# Shaping a nanobody around an isoleucine on a Campylobacter protein

An isoleucine on a helix stood out in this site, with five side chains of the starting nanobody gathered around it. The target was an integrase DNA-binding domain-containing protein from Campylobacter, possibly just one domain of it. All structures and binding effects here were computed, and none was measured.

Target sequence: MSNIAKTFLQDRDIKKLIPKERQHKRAVGNPKELYIFVNPKGTKTFSLKYKPSTYDKEQYIKIGQWRENIFTTQIARQKAIQILIEINNGKDIHTLRDEKR

Starting nanobody: EVQLVESGGGLVRAGGSLRLSCAASLRDPGSSIYARGWFRQDPGKEREFVAAIEIDGGYTSYPDSVKGRFTISKDNARNAVYLQMNNLKPEDTAVYYCAVVLSSRNSPFSLAYWGQGTQVTVSS

The two are predicted to dock like this:
């Protein structure tokens, strides 16, 4: 039995996430670095897990706030793929932000 | 290790069509191809996203500048992706790069690779 469908969250799954006293996160999947952060106030923000070669700790690149029918999981996945390609070819996330300005 | 080979570039008049191809070879049994993409770049400018396809789900994405004119497709049997470019405009002139995103079961992080690029020139 495959659990692949359970590891890939869809918009209806994001909608059902309930805020808690502290910020919490869930793996969205596809790509595996894609996460959704749920704040106590109820805002839900897609972020991409990233480990810079110059740091010990994992970092998260903010992609955008989930908004039903506006900023969807499909949009977040598209942006995640673009970011993964850009950062994995030798560019730090700080460099990418500067180039976009 | 990944090798990417682009082909299909060339000179075409505005309004014409070209089909780019990108074959990939992957020799690491611990990795799989998660996504493929096409990007383009004029000299001295930032790299511009053109198209992406998620291999397992088949979902595609395009920026507004090419939507309706360009189509990305895949051939899993040949381990290749294609970019069909229709109604080409002079502003589509660029070096086109294919890219691949690899997923490895031995790492929580994906890796990306780019090809050497193929020139597309659209004349008026």
């Amino acid at each position: 039995m495959s659990n692949i469908a359970k590891t890939f969250l869809q918009d209806r799954d994001i909608k059902k996430l309930i805020p808690k006293e502290r910020q919490h996160k869930r793996a969205v999947g596809n790509p595996k670095e894609l996460y959704i952060f749920v704040n106590p106030k109820g805002t839900k923000t897609f972020s991409l897990k990233y480990k810079p070669s110059t740091y010990d700790k994992e970092q998260y690149i903010k992609i955008g706030q989930w908004r039903e029918n506006i900023f969807t999981t499909q949009i977040a996945r598209q942006k995640a793929i673009q970011i993964l390609i850009e950062i994995n070819n030798g560019k730090d996330i700080h460099t990418l932000r500067d180039e976009k300005r | 290790e990944v090798q990417l080979v682009e082909s299909g570039g060339g000179l075409v008049r505005a309004g014409g069509s070209l089909r780019l191809s990108c074959a990939a070879s992957l020799r690491d049994p611990g990795s799989s191809i998660y996504a493929r993409g096409w990007f383009r770049q004029d000299p001295g400018k930032e790299r511009e996203f053109v198209a992406a396809i998620e291999i397992d789900g088949g979902y595609t994405s395009y920026p507004d500048s090419v939507k309706g004119r360009f189509t990305i497709s895949k051939d899993n049997a040949r381990n290749a992706v294609y970019l069909q470019m229709n109604n080409l405009k002079p502003e589509d002139t660029a070096v086109y790069y294919c890219a691949v995103v690899l997923s490895s079961r031995n790492s929580p992080f994906s890796l990306a690779y780019w090809g050497q690029g193929t020139q597309v020139t659209v004349s008026s």

Numbering runs sequentially along each chain, with no antibody scheme, and mutations always refer to the nanobody. The central isoleucine was the target's Ile85. Beside its helix lay a target loop spanning Asn30 to Glu33 and a strand carrying Lys49 and Tyr50.

## The helix face and its surroundings

The first step combined Y59L in CDR2 with P108D in CDR3. Tyr59 had grazed the target's Gln74, while Pro108 had skimmed its Lys32, Glu33 and Lys49. The pair was predicted to boost binding greatly and became the running best. Leu59 lay against Gln74, Arg77 and Gln78, and Asp108 formed a salt bridge with Lys49, although a few contacts elsewhere disappeared. Nonpolar packing along long polar side chains and charge pairing could each have helped.

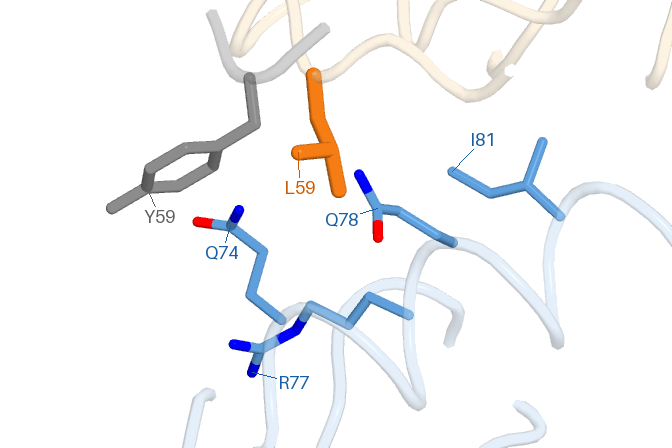
Y59L beside Gln74, Arg77 and Gln78, with the old side chain gray, the new one orange and target residues blue. These views use one predicted model apiece and draw its polar contacts as dashes; some don't hold up in repeat predictions, and the text doesn't count them.

Next came E54L in CDR2 and V101M in CDR3. Glu54 had rested on the target's Ile81, and Val101 on its Leu84 and Ile85. The result was a large predicted loss, with no reliable pose. Both replacements were hydrophobic, like the patch they faced, so shape or the missing charge may have mattered more than greasiness.

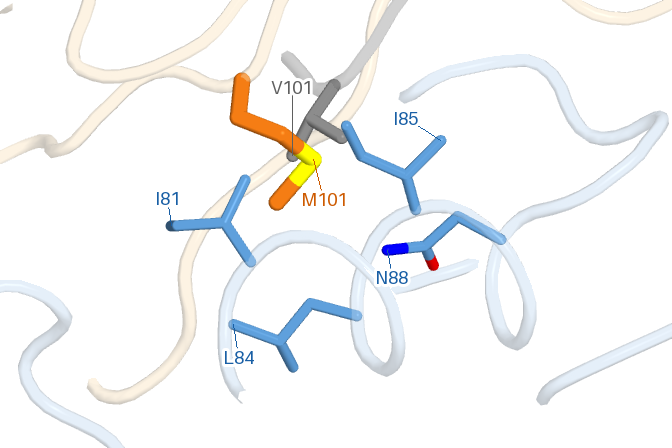
V101M near the target's Ile81, Leu84 and Ile85.

G37L added a side chain in CDR1, where glycine had only brushed the target's Ile85. The variant scored far below the running best and could not be placed confidently. Glycine probably left room that the isoleucine needed.

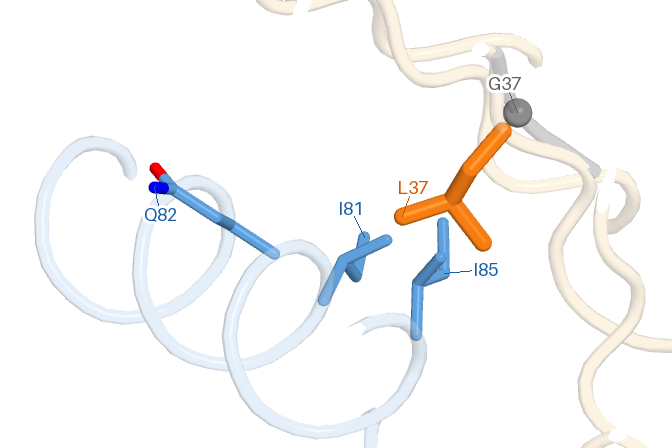
G37L, overlaid on the earlier pose, by the target's Ile81, Gln82 and Ile85.

L59S replaced the leucine lying across the target's Gln74, Arg77 and Gln78. The predicted effect was strongly negative, and the docking became uncertain. Small, polar serine presumably could not cover that stretch of helix.

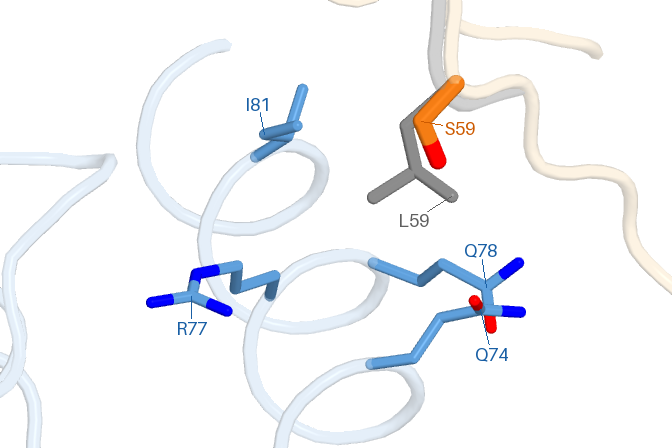
L59S, overlaid on the earlier pose, facing the target's Gln74, Arg77 and Gln78.

The following step paired Y34S in CDR1 with L59Y, returning that helix contact to its original residue. Tyr34 had hydrogen-bonded to the target's Asn30 and leaned on Asn30, Pro31 and Ile81. Together they were predicted to diminish binding sharply, leaving no dependable pose. Serine likely could not bridge loop and helix as the ring had, but the reversal at 59 may also have contributed.

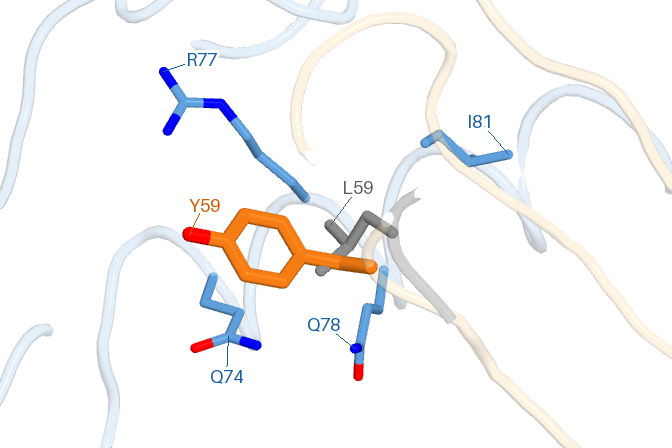
L59Y alongside the target's Gln74, Arg77 and Gln78.

## CDR3 between helix, loop and strand

V101W and S103G changed the valine on the target's Leu84 and Ile85 and a serine hydrogen-bonded to its Lys32. A large predicted loss followed, and no trustworthy arrangement emerged. Tryptophan may have crowded the helix, while glycine removed a hydroxyl and could have loosened CDR3.

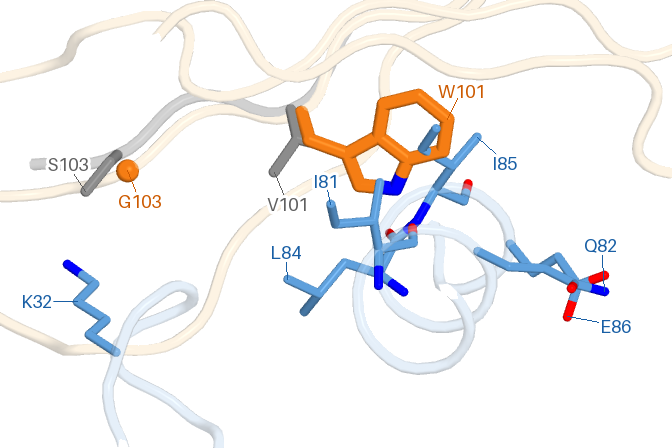
V101W and S103G, overlaid on the earlier pose, near the target's Lys32, Leu84 and Ile85.

F109W enlarged the CDR3 ring that sat against the target's Lys49, Tyr50, Lys51 and Glu58. It scored well below the running best in the predictions. Tryptophan kept the first three contacts and reached Glu33 and Ile93, but the Asp108 salt bridge broke and Leu59 left Arg77. The bulkier ring seemed to unsettle its neighbors, at a cost that extra packing elsewhere did not repay.

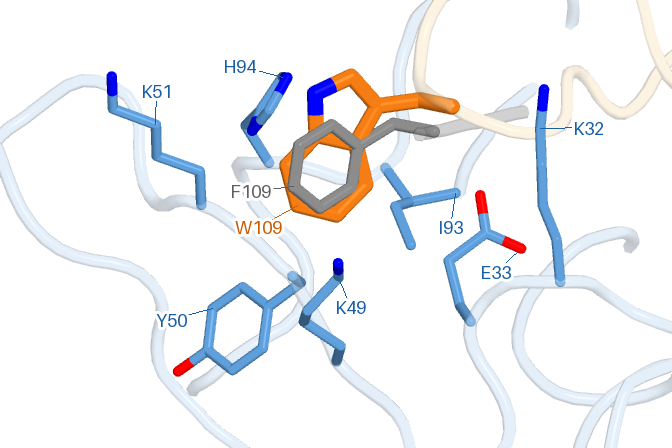
F109W among the target's Glu33, Lys49, Tyr50, Lys51 and Ile93.

V101W was then combined with L111S. Val101 had touched the target's Leu84 and Ile85, and Leu111 its Asn89. The predicted effect was heavily negative, with the pose unresolved. Every larger residue at 101 had now accompanied a predicted loss, suggesting limited space, though none was tested alone.

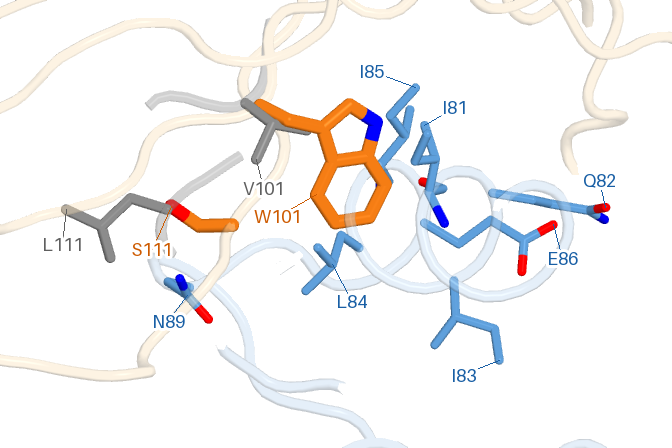
V101W and L111S, overlaid on the earlier pose, near the target's Leu84, Ile85 and Asn89.

S110Y and L111Q altered adjacent CDR3 residues. Ser110 had hydrogen-bonded to the target's Glu33 through both side chain and backbone, and to Asn89 through its backbone; Leu111 had leaned on Asn89. This step was predicted to diminish binding. Tyr110 spread over Pro31, Lys32, Glu33 and Leu84, and Gln111 hydrogen-bonded to Asn89. However, the side-chain bond to Glu33, Ser104's bond to Lys32 and the Asp108 salt bridge vanished, which may have outweighed the added surface.

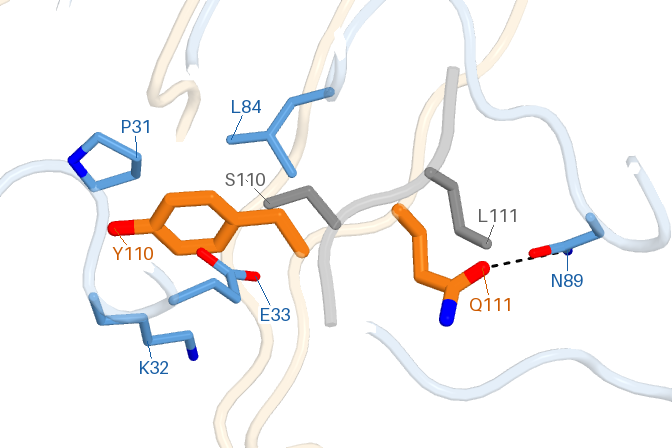
S110Y and L111Q with the target's Pro31, Lys32, Glu33, Leu84 and Asn89.

F109Y added a hydroxyl to the ring beside the target's Lys49, Tyr50 and Lys51, while A112V enlarged an alanine touching its Ile85. The variant scored far below the running best. Tyr109 traded Glu58 for Glu33 and Val112 also reached Asn88, but the nanobody shifted, losing Tyr34's bond to Asn30 and the packing of Glu54 on Ile81 and Leu59 on Arg77. Extra bulk at either position could have displaced it.

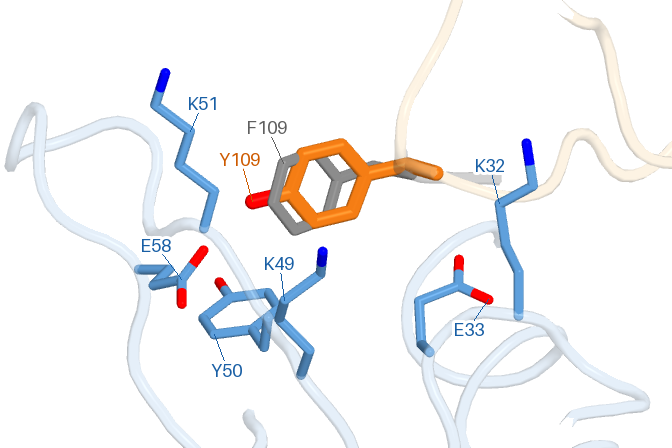
F109Y beside the target's Glu33, Lys49, Tyr50 and Lys51.

Y34F removed the hydroxyl from the tyrosine bonded to the target's Asn30, and F109K replaced the ring on its strand. Predicted binding fell steeply, and the model found no convincing pose. Phenylalanine had no hydroxyl to offer Asn30, and the new lysine may have been repelled by the target's Lys49 and Lys51.

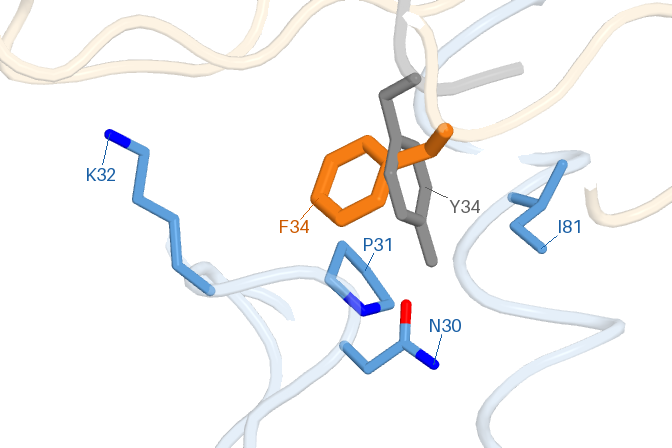
Y34F near the target's Asn30, Pro31 and Ile81.

## Around the hydrophobic patch

R36M changed a CDR1 arginine that had made only glancing contact with the target's Ile85. It brought a predicted gain and joined Y59L and P108D in the running best. Met36 had no consistent target contact, and Phe109 lost its touch on Glu58, so the contacts did not explain the result. Removing a positive charge near a lysine-rich target, or altering the nanobody's internal packing, might have helped.

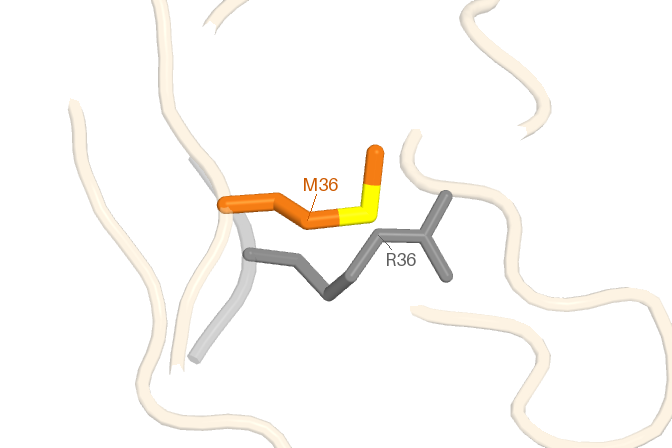
R36M, with no target residue near enough to be drawn.

S110L and A112G came next. Ser110 had been hydrogen-bonded to the target's Glu33, while Ala112 had touched Ile85 and shared a backbone hydrogen bond with Gly90. The predicted loss was large. Leu110 nestled against Lys32, Glu33 and Leu84 without those hydrogen bonds, and Gly112 bonded to Asn88's backbone instead. The pose moved, and despite new helix contacts, Tyr34 lost packing and Ser103 released Lys32. The original small residues probably helped hold CDR3 in register.

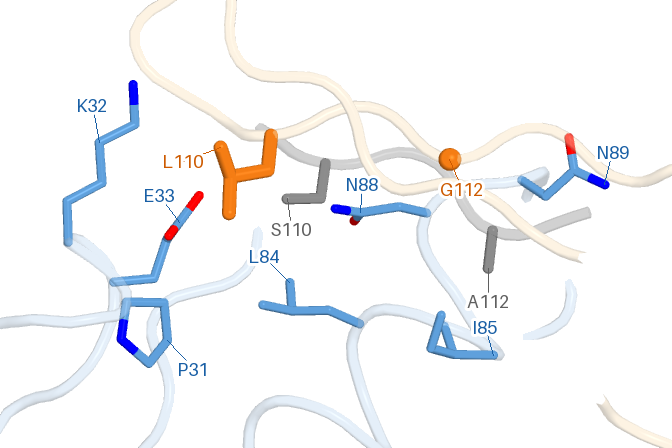
S110L and A112G near the target's Lys32, Glu33, Leu84, Ile85 and Asn88.

E54N shortened and neutralized the glutamate resting on the target's Ile81. On its own, it was predicted to diminish binding severely. Asn54 merely grazed Asn30, suggesting that glutamate's reach, its charge or both had been useful.

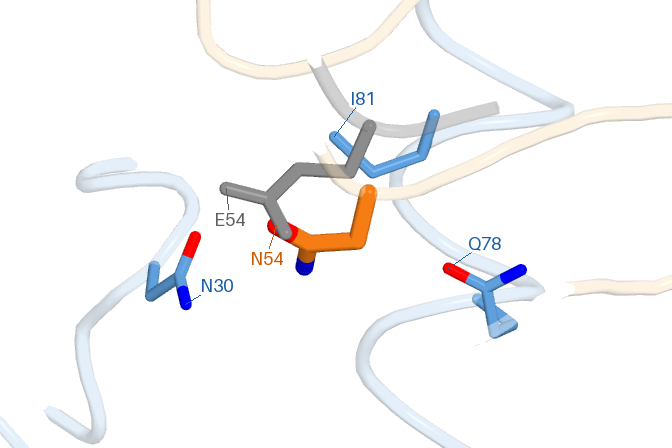
E54N near the target's Asn30, Gln78 and Ile81.

L59I put an isomer in place of the leucine covering the target's Gln74, Arg77 and Gln78. The predicted effect was negative. Isoleucine retained only Arg77, perhaps because branching close to the backbone fitted the helix less well. Alongside the serine and tyrosine variants, this pointed to shape as well as hydrophobicity.

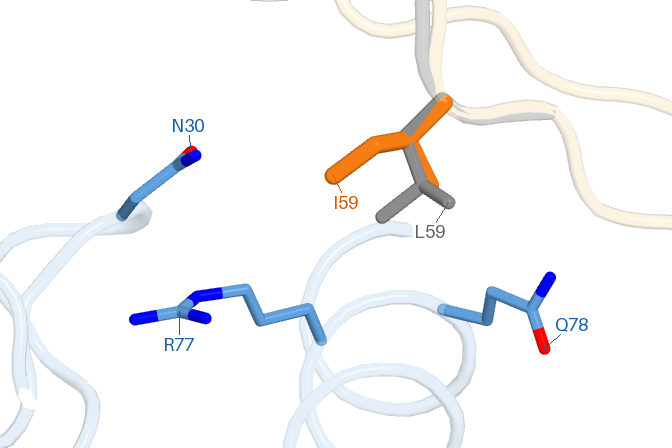
L59I near the target's Arg77 and Gln78, with the earlier nanobody overlaid on the new pose.

S103I and S110L replaced the serines hydrogen-bonded to the target's Lys32 and Glu33, respectively. The pair scored far below the running best and yielded no credible pose. Stripping both hydroxyls likely left these charged residues facing hydrocarbon instead of polar partners.

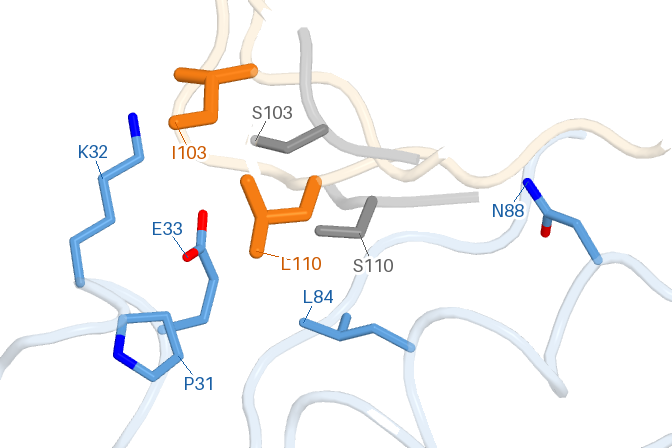
S103I and S110L by the target's Lys32, Glu33 and Leu84.

## What the target wants from a binder

The best design carried R36M, Y59L and P108D. It showed a large predicted gain over the start, with moderate confidence in its modelled interface.

Final nanobody: EVQLVESGGGLVRAGGSLRLSCAASLRDPGSSIYAMGWFRQDPGKEREFVAAIEIDGGLTSYPDSVKGRFTISKDNARNAVYLQMNNLKPEDTAVYYCAVVLSSRNSDFSLAYWGQGTQVTVSS

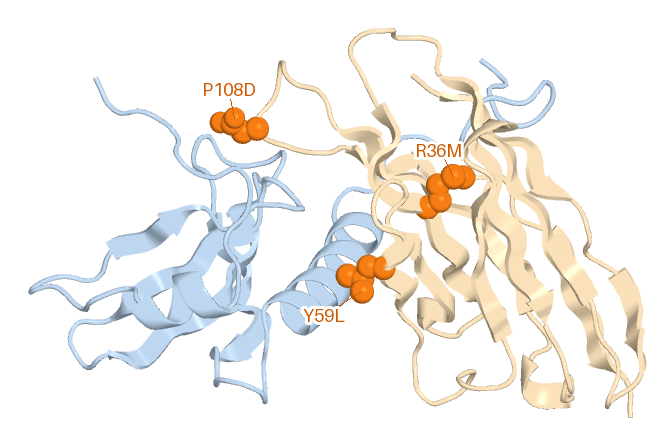
The final complex, with the target pale blue, the nanobody pale orange and the mutated side chains as orange spheres.

On the target's helix, the predictions favored a close fit around Ile85, provided by the nanobody's Phe39, Val101, Ala112 and Trp114, with glycine leaving space at 37. They also favored Leu59 across Gln74, Arg77 and Gln78, Glu54 against Ile81, and methionine over arginine at 36, outside direct contact.

At the target's loop and strand, they favored Tyr34 bonding to Asn30, small hydroxyl-bearing serines at 103 and 110 for Lys32 and Glu33, Asp108 opposite Lys49, and phenylalanine at 109. Support for Tyr34, Val101, Asp108, Ala112 and the serines came only from paired mutations, so it was less certain.

The changes to avoid, by these predictions, were extra bulk near Ile85 or at 109, a shorter neutral residue at 54, and trading the loop's hydrogen bonds for hydrophobic surface.